# Fitting a nanobody to a cyanobacterial sugar fermentation stimulation protein

The target is a sugar fermentation stimulation protein homolog from Cyanothece sp., possibly just one domain of it. The binder is a nanobody of 113 residues.

Target sequence: MAEWIYQYPPLLAGTLLQRYKRFFADIELESGEVITAHCPNTGPMTGISTPGSRVQVSRSNNPNRKLAYTWEMIQVEDTEPTWVGVNTGLPNQVTKLVLAAHLIPELGDYDQIRFEVPYGSEKSRVDFLLTGSDRPPTYVEVKSTTWTKGQLALFPDTVTTRGQKHIRELMALLPAHQAVMLYFINRGDCHQFAPGESADPVYAQLLRTAVAAGLQVLPCRFEITPEGICYLGLADLVL

Starting nanobody: QVQLVESGGGLVQPGRSLRLSCAASGYDFDDLSFAWYRQAPGKQRELVASIFSDGDTDYADSVKGRFTISRDNGKNTVYLQMNSLKPEDTAVYYCNVLDIEYWGQGTQVTVSS

Predicted structure:
């Protein structure tokens, strides 16, 4: 039976005609209607924007938007047909549901979840703060990725000075607090995770240093389907 | 939550310059991508320029060479430098967060002799 932690609204199937200007996607719906959807992922989208691919779109109810449709997912055929989430606004929302449902036993017991909590000296906010009476506070930062080599998920896919800053700020909390880097793997076909060394070698070295200092890394696997998203457990971490 | 405040609009003579600012409050400015749009009376809102989180930019043909979009991540501010202004540049200019399609309130630019 379906065990979705997140259910999509009704989606419309279509075919990607092109992505352009990094935030537009022209899509032919199954009805034959050609629409322009908003592409929430403004990054490189390596391997996940091939024209002719099957896609799913949602219709927005927000009257203030210029584009009525949002591009939600694309099917890739690297090893087998796999849906990949492209809406970069969803990973934090889905992670919130996962944390509220206590689906990650590696995080232990907590009884309170706070969101977007200030920390560090550079006006940073952590995505989640987990607290309980018998534990130090746990700071959780979320990064999502769709970039793969085979079944190896990789983050980042480009130099990320902000991601480097987040690792340093999390590491500065150690050992007094617990710090977690949660990688939201936005596709179900990856069983391993590694830092994207070729894209950002500084990030990769910072991550290794932080893990040696006590940073916990949780590479979380998710199945993406047109009906919903399921948590699949952890990928193997390769450092 | 993101808030956008545009400023720098006004009345200017043709050939002059203006600099628009879009101050963004909220978090993760460095990870966001931004655009300027404009809407002339009786016309649809049109894309003028965009700047992405990696610093890459793009421009409408009608403004290339005259307008420059930039960002200052230390000040959480996006700029539009508008040189060699023409009467057809008269419009309300809107700042937009591309990642979530969020709009500012707009600032009026009027170019007339």
């Amino acid at each position: 039976m379906a065990e979705w932690i997140y259910q999509y609204p009704p989606l419309l199937a279509g075919t990607l005609l092109q992505r352009y200007k990094r935030f537009f996607a022209d899509i032919e719906l199954e009805s034959g209607e050609v629409i322009t959807a908003h592409c929430p992922n403004t990054g490189p989208m390596t391997g996940i924007s091939t024209p002719g691919s099957r896609v799913q779109v949602s219709r927005s109810n927000n009257p203030n938007r210029k584009l009525a449709y949002t591009w939600e997912m694309i099917q890739v055929e690297d090893t087998e047909p796999t849906w990949v989430g492209v809406n970069t606004g969803l990973p934090n929302q889905v992670t919130k549901l996962v944390l509220a449902a206590h689906l990650i036993p590696e995080l232990g017991d907590y009884d309170q979840i706070r969101f977007e909590v200030p920390y560090g000296s550079e006006k940073s906010r952590v995505d989640f703060l987990l607290t309980g009476s018998d534990r130090p506070p746990t700071y959780v930062e979320v990064k999502s990725t769709t970039w793969t080599k085979g079944q190896l998920a990789l983050f980042p896919d480009t130099v990320t000075t902000r991601g480097q800053k987040h690792i340093r700020e999390l590491m500065a909390l150690l050992p007094a607090h617990q710090a977690v880097m949660l990688y939201f793997i936005n596709r179900g076909d990856c069983h391993q995770f590694a830092p994207g060394e070729s894209a950002d070698p500084v990030y990769a070295q910072l991550l290794r240093t932080a893990v040696a200092a006590g940073l916990q890394v949780l590479p979380c696997r998710f199945e993406i389907t047109p009906e919903g998203i399921c948590y699949l457990g952890l990928a193997d971490l390769v450092l | 939550q993101v808030q956008l405040v545009e400023s720098g609009g006004g009345l200017v003579q043709p050939g002059r310059s203006l600099r628009l600012s879009c101050a963004a409050s909220g978090y993760d400015f460095d990870d966001l991508s931004f655009a300027w749009y404009r809407q002339a009376p009786g016309k649809q809102r049109e894309l003028v320029a965009s700047i992405f989180s990696d610093g890459d930019t793009d421009y409408a043909d009608s403004v290339k060479g005259r307008f420059t979009i930039s960002r200052d991540n230390g000040k959480n501010t996006v700029y539009l430098q508008m040189n060699s202004l023409k009467p057809e540049d008269t419009a309300v200019y809107y700042c937009n967060v591309l990642d979530i399609e969020y709009w500012g309130q707009g600032t009026q630019v009027t170019v007339s002799s």

Numbering runs sequentially along each chain, not by an antibody scheme. The target's site includes Phe23 and His38 on strands, Arg162 on a helix, and the loop residues Lys21, Arg22, Thr42, Arg65 and Lys66.

All structures and binding outcomes here are computer predictions, not measurements. Each design is made from, and compared with, the best so far, called the parent. Mutations are always in the nanobody.

## 1. What do Asp56→Tyr and Leu98→His do?

Asp56 in CDR2 forms a salt bridge with the target's Arg22. Leu98 in CDR3 packs against the target's Phe23 and makes a backbone hydrogen bond to His38.

The design underperforms in silico. Tyr56 rests against Arg22 without pairing charges. His98 contacts Phe23, His38 and Thr42, and hydrogen-bonds to the backbone of Cys39. Nanobody Ala35 and Ser50 now meet Phe23, while Glu101 trades its bond to the target's Lys66 backbone for one to His38. The added packing may not repay the lost salt bridge, though either mutation could be responsible.

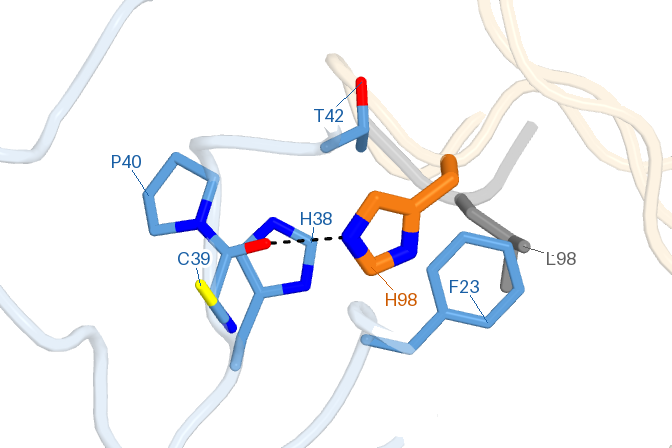
Leu98→His near target Phe23, His38, Cys39 and Thr42, with the old side chain gray, the new one orange and the target's residues blue. Throughout, dashed lines are the polar contacts of just the one model drawn; the description keeps to bonds found in a majority of the models.

## 2. How do Tyr27→Gln and Phe52→Trp fare?

Tyr27 in CDR1 grazes the target's Glu116 and Arg125, and Phe52 in CDR2 lies against its Arg22 and Phe23.

This pair underperforms badly in silico, leaving no reliable binding pose. Tryptophan may be too bulky for the space beside Phe23, but losing the tyrosine ring could also matter.

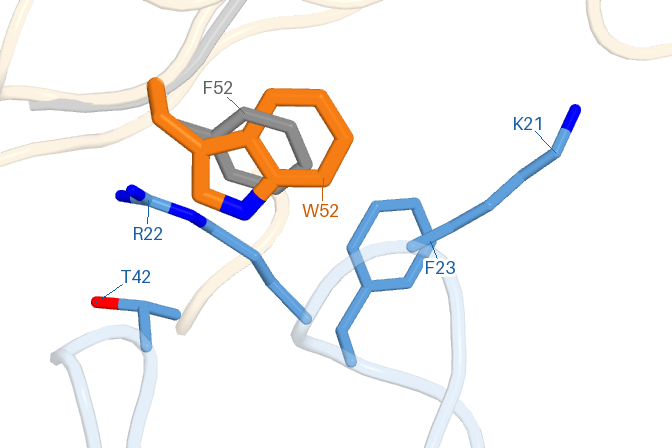
Phe52→Trp with target Lys21, Arg22, Phe23 and Thr42.

## 3. What follows from Phe52→His, Asp54→Asn and Ile100→Val?

Phe52 packs on the target's Arg22 and Phe23, its CDR2 neighbor Asp54 pairs with Arg22, and Ile100 in CDR3 brushes His38.

In silico the design underperforms by a wide margin and cannot be placed with confidence. A more polar ring and a neutralized acid plausibly weaken the same patch around Arg22.

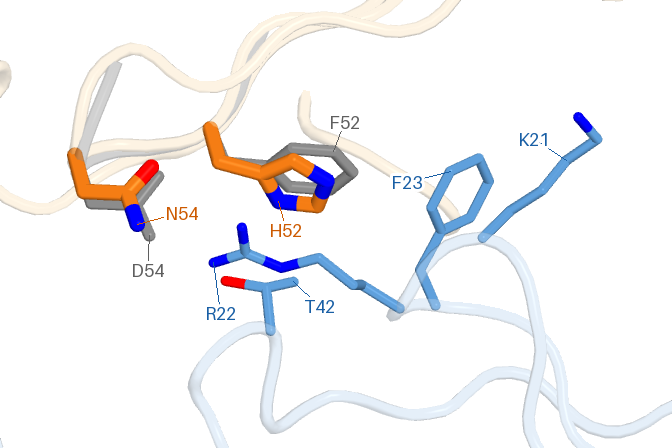
Phe52→His and Asp54→Asn overlaid on the parent's pose, near target Lys21, Arg22, Phe23 and Thr42.

## 4. What about Asp31→Gln, Asp99→Ile and Ile100→Asn?

Asp31 in CDR1 packs and forms a salt bridge with the target's Arg162. Asp99 in CDR3 hydrogen-bonds to Thr42, and Ile100 lightly touches His38.

The trio falls far short, underperforming in silico with no dependable pose. Isoleucine's side chain cannot hydrogen-bond to Thr42, which is one possible cause among these changes.

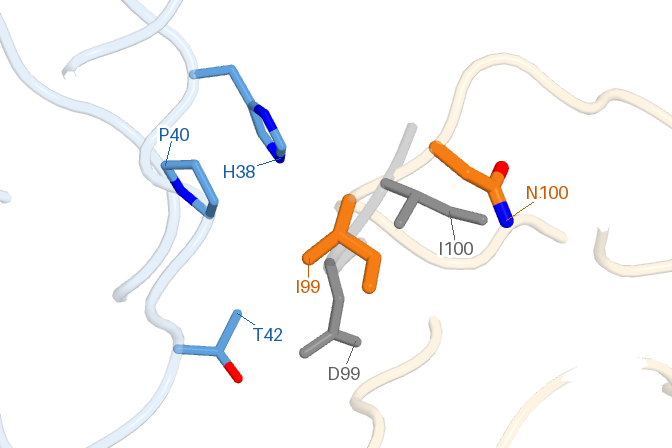
Asp99→Ile and Ile100→Asn overlaid on the parent's pose, near target His38, Pro40 and Thr42.

## 5. What does Asp99→Glu change?

This lengthens by one carbon the acid that hydrogen-bonds to the target's Thr42.

The design outperforms in silico and becomes the parent. Glu99 keeps the hydrogen bond and also packs against Thr42. Its extra reach probably gives a closer fit with the same polar chemistry.

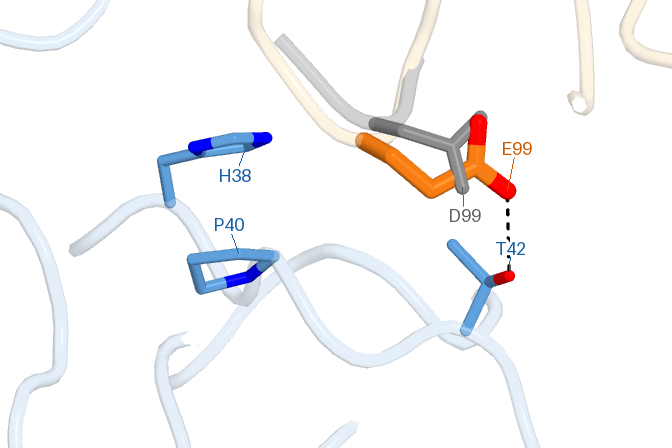
Asp99→Glu with target His38, Pro40 and Thr42.

## 6. Where does Glu99→Pro lead?

Glu99 both hydrogen-bonds to the target's Thr42 and lies against it.

Proline underperforms severely in silico, and no convincing complex emerges. It removes the carboxylate and restricts the backbone, so it may cost both the bond and the shape of CDR3.

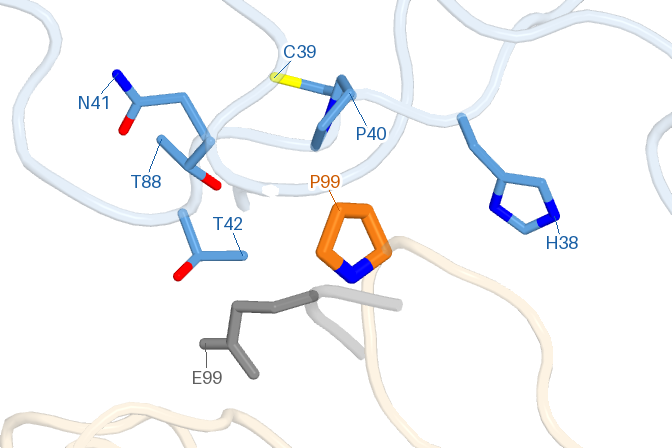
Glu99→Pro with target His38, Pro40, Thr42 and Thr88.

## 7. How do Asp31→Leu, Asp54→Tyr and Leu98→Phe compare with the parent?

The two aspartates pair with the target's Arg162 and Arg22, respectively. Leu98 sits against Phe23, with its backbone bonded to His38.

They underperform heavily in silico, and the pose becomes uncertain. Lost charge pairing or crowding by the larger side chains could explain this.

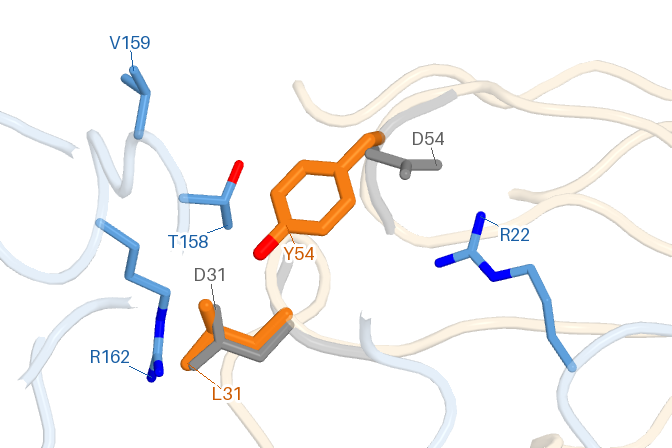
Asp54→Tyr and Asp31→Leu overlaid on the parent's pose, near target Arg22, Val159 and Arg162.

## 8. What comes of Phe52→Trp with Leu98→Val?

Both original residues pack against the target's Phe23. In this parent, Phe52 also meets Arg22 and Thr42.

The result is a large underperformance in silico, without a trustworthy pose. Enlarging one side chain and shortening the other may spoil the fit around Phe23. Trp52 has now fared poorly with different partners, which casts suspicion on it without isolating it.

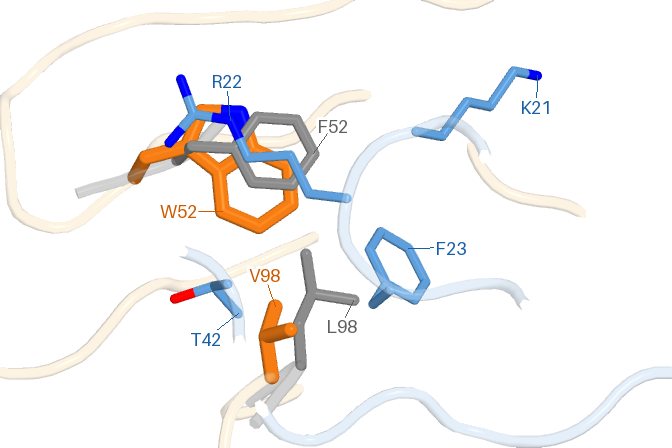
Phe52→Trp and Leu98→Val, with target Lys21, Arg22, Phe23 and Thr42.

## 9. What is the effect of Asp31→Ser?

Asp31 lies against the target's Arg162 and forms a salt bridge with it.

The design roughly matches the parent in silico and is not carried forward. Ser31 still packs on Arg162, without the salt bridge. That bridge seems dispensable, perhaps because nanobody Asp28 can pair with the same arginine.

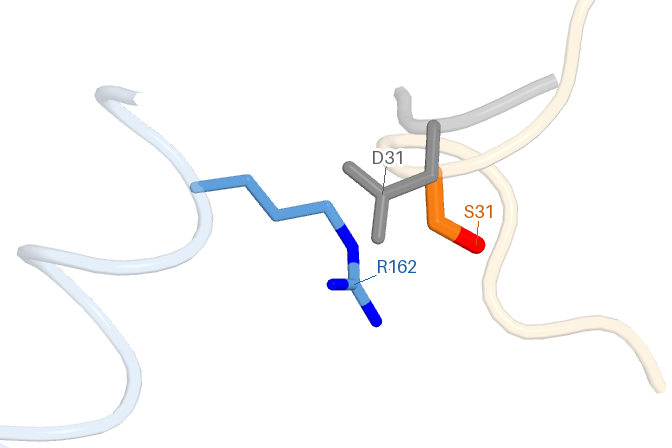
Asp31→Ser beside target Arg162.

## 10. And Asp31→Tyr with Ser33→Phe?

Asp31 pairs with the target's Arg162, while Ser33, also in CDR1, makes only slight contact with Thr42 in this parent.

Here the nanobody underperforms drastically in silico and finds no credible pose. Since design 9 tolerates losing the charge at 31, the bulk of one or both rings is the likelier cause.

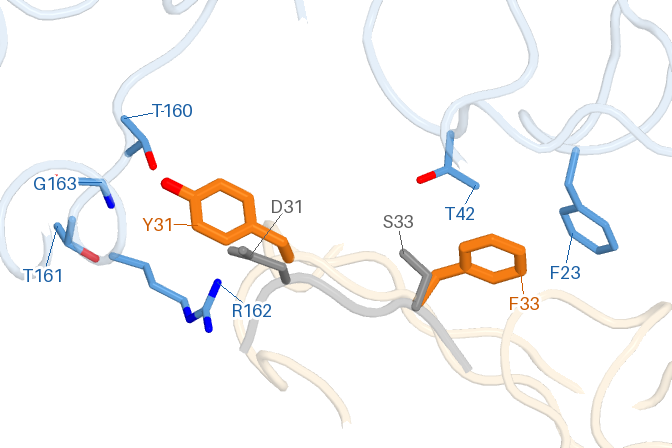
Asp31→Tyr and Ser33→Phe overlaid on the parent's pose, near target Phe23, Thr42 and Arg162.

## 11. What happens with Asp30→Glu, Asp31→Gly and Ile100→Arg?

Asp30 in CDR1 skims the target's Arg162, Asp31 forms a salt bridge with it, and Ile100 just reaches His38.

Together they outperform in silico, making this the new parent. Glu30 packs on Arg162 as Gly31 all but lets go, and Arg100 brushes His38 and Gly89. Nanobody Glu101 and Trp103 gain packing on the target's His38 and Lys66, respectively. The longer acid may take over from residue 31, but no single mutation can be credited.

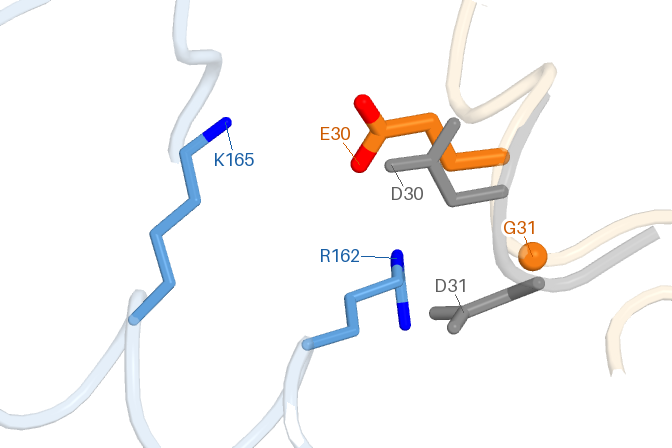
Asp30→Glu and Asp31→Gly with target Arg162 and Lys165.

## 12. What does Leu98→Asn do?

Leu98 offers a nonpolar side chain to the target's Phe23 and a backbone hydrogen bond to His38.

Asparagine greatly underperforms in silico, with no well-defined pose. It is close to leucine in size and could in principle make the same backbone bond, so its polarity beside Phe23 is the likely problem.

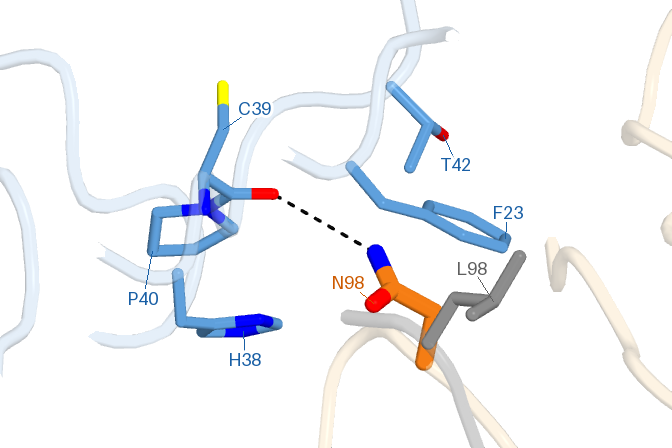
Leu98→Asn with target Phe23, His38, Cys39 and Thr42.

## 13. How do Tyr27→Glu, Asp54→Trp and Leu98→His turn out?

In this parent Tyr27 packs against the target's Glu116 and Arg125. Asp54 pairs with Arg22, and Leu98 contacts Phe23 and His38.

The combination underperforms sharply in silico, and its placement is unresolved. His98 still allowed a pose in design 1, so the other changes may contribute: Glu27 could repel Glu116, and Trp54 cannot form the salt bridge.

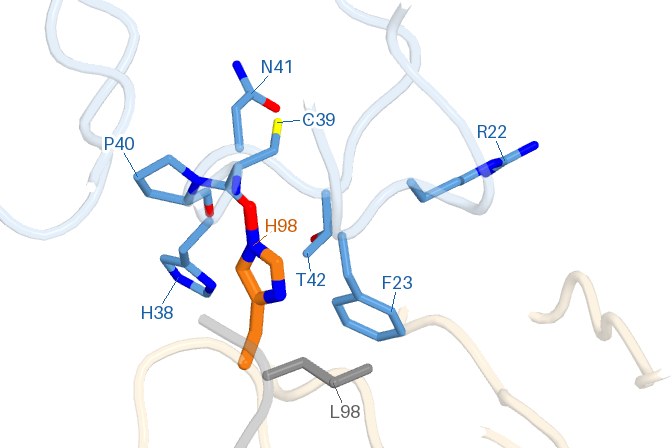
Leu98→His with target Arg22, Phe23, His38 and Thr42.

## 14. What difference does Glu101→Asp make?

Glu101 in CDR3 packs on the target's His38 and Arg65, forms a salt bridge with Arg65, and hydrogen-bonds to the backbone of Lys66 and Leu67.

The shorter acid underperforms in silico. Asp101 keeps its hold on Arg65 but loses His38 and the backbone bonds, and nanobody Trp103 stops packing on Lys66. Reach appears to matter here as well as charge.

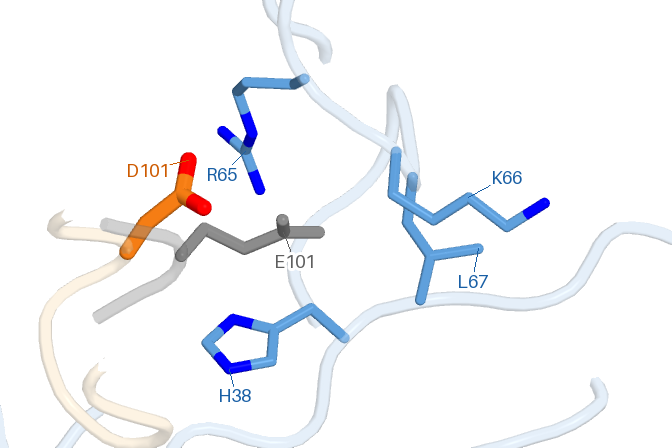
Glu101→Asp with target His38, Arg65, Lys66 and Leu67.

## 15. What do Leu32→Phe and Leu98→Ile bring?

Leu32 in CDR1 has no lasting contact with the target. Leu98 packs on the target's Phe23 and bonds through its backbone to His38.

This design outperforms the parent in silico and replaces it. Ile98 preserves those interactions, and Phe32 likewise makes no steady contact. Nanobody Leu47 gains packing on the target's Phe24, while Glu101 loses its bond to Leu67. The contacts do not clearly explain the gain, which could come from either mutation.

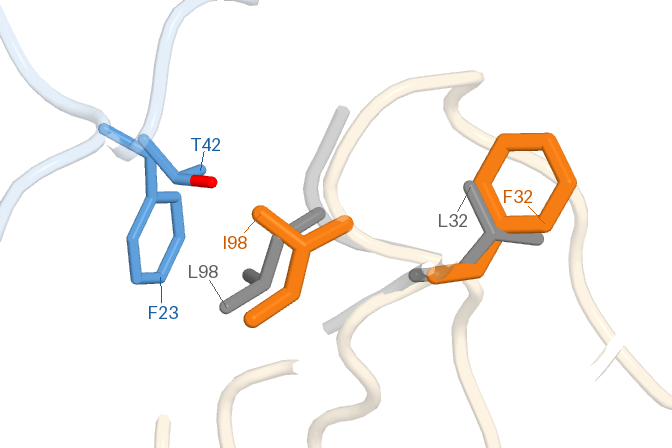
Leu98→Ile and Leu32→Phe with target Phe23 and Thr42.

## Which design comes out on top?

Design 15 does, far outperforming the starting nanobody in silico with a confidently predicted interface. It carries Asp30→Glu, Asp31→Gly, Leu32→Phe, Leu98→Ile, Asp99→Glu and Ile100→Arg.

Final nanobody: QVQLVESGGGLVQPGRSLRLSCAASGYDFEGFSFAWYRQAPGKQRELVASIFSDGDTDYADSVKGRFTISRDNGKNTVYLQMNSLKPEDTAVYYCNVIEREYWGQGTQVTVSS

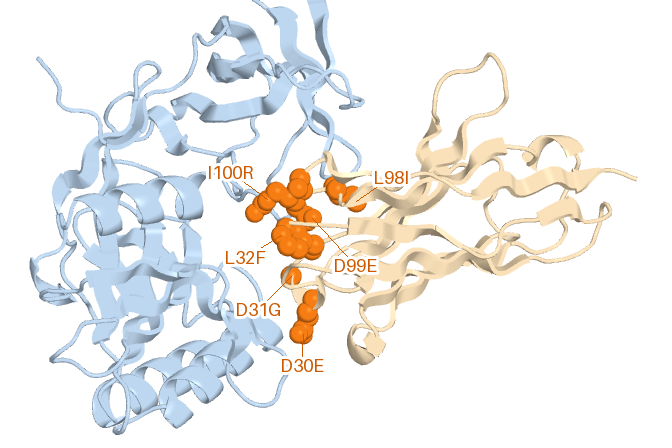
The final complex, with the target pale blue, the nanobody pale orange and side chains that differ from the start as orange spheres.

## What does this target want from a binder?

The predictions favor nonpolar packing around the target's Phe23, supplied by nanobody Leu47, Phe52 and isoleucine or leucine at 98, whose backbone also bonds to His38.

They also favor acids facing the surrounding positive charges. In the final model, nanobody Asp54 and Asp56 pair with the target's Arg22, Asp58 with Lys21, Asp28 with Arg162, and Glu30 with Lys165. Glutamate does better than aspartate at 99, against the target's Thr42, and at 101, where it reaches past Arg65 to the neighboring backbone. Position 31 can be small and uncharged.

The clearest changes to avoid are asparagine at 98, proline at 99 and aspartate at 101, each tested alone. Replacing Tyr27, Phe52, Asp54 or Asp56, or adding bulk at 31 or 33, also looks unfavorable in silico, though that evidence comes only from combined mutations.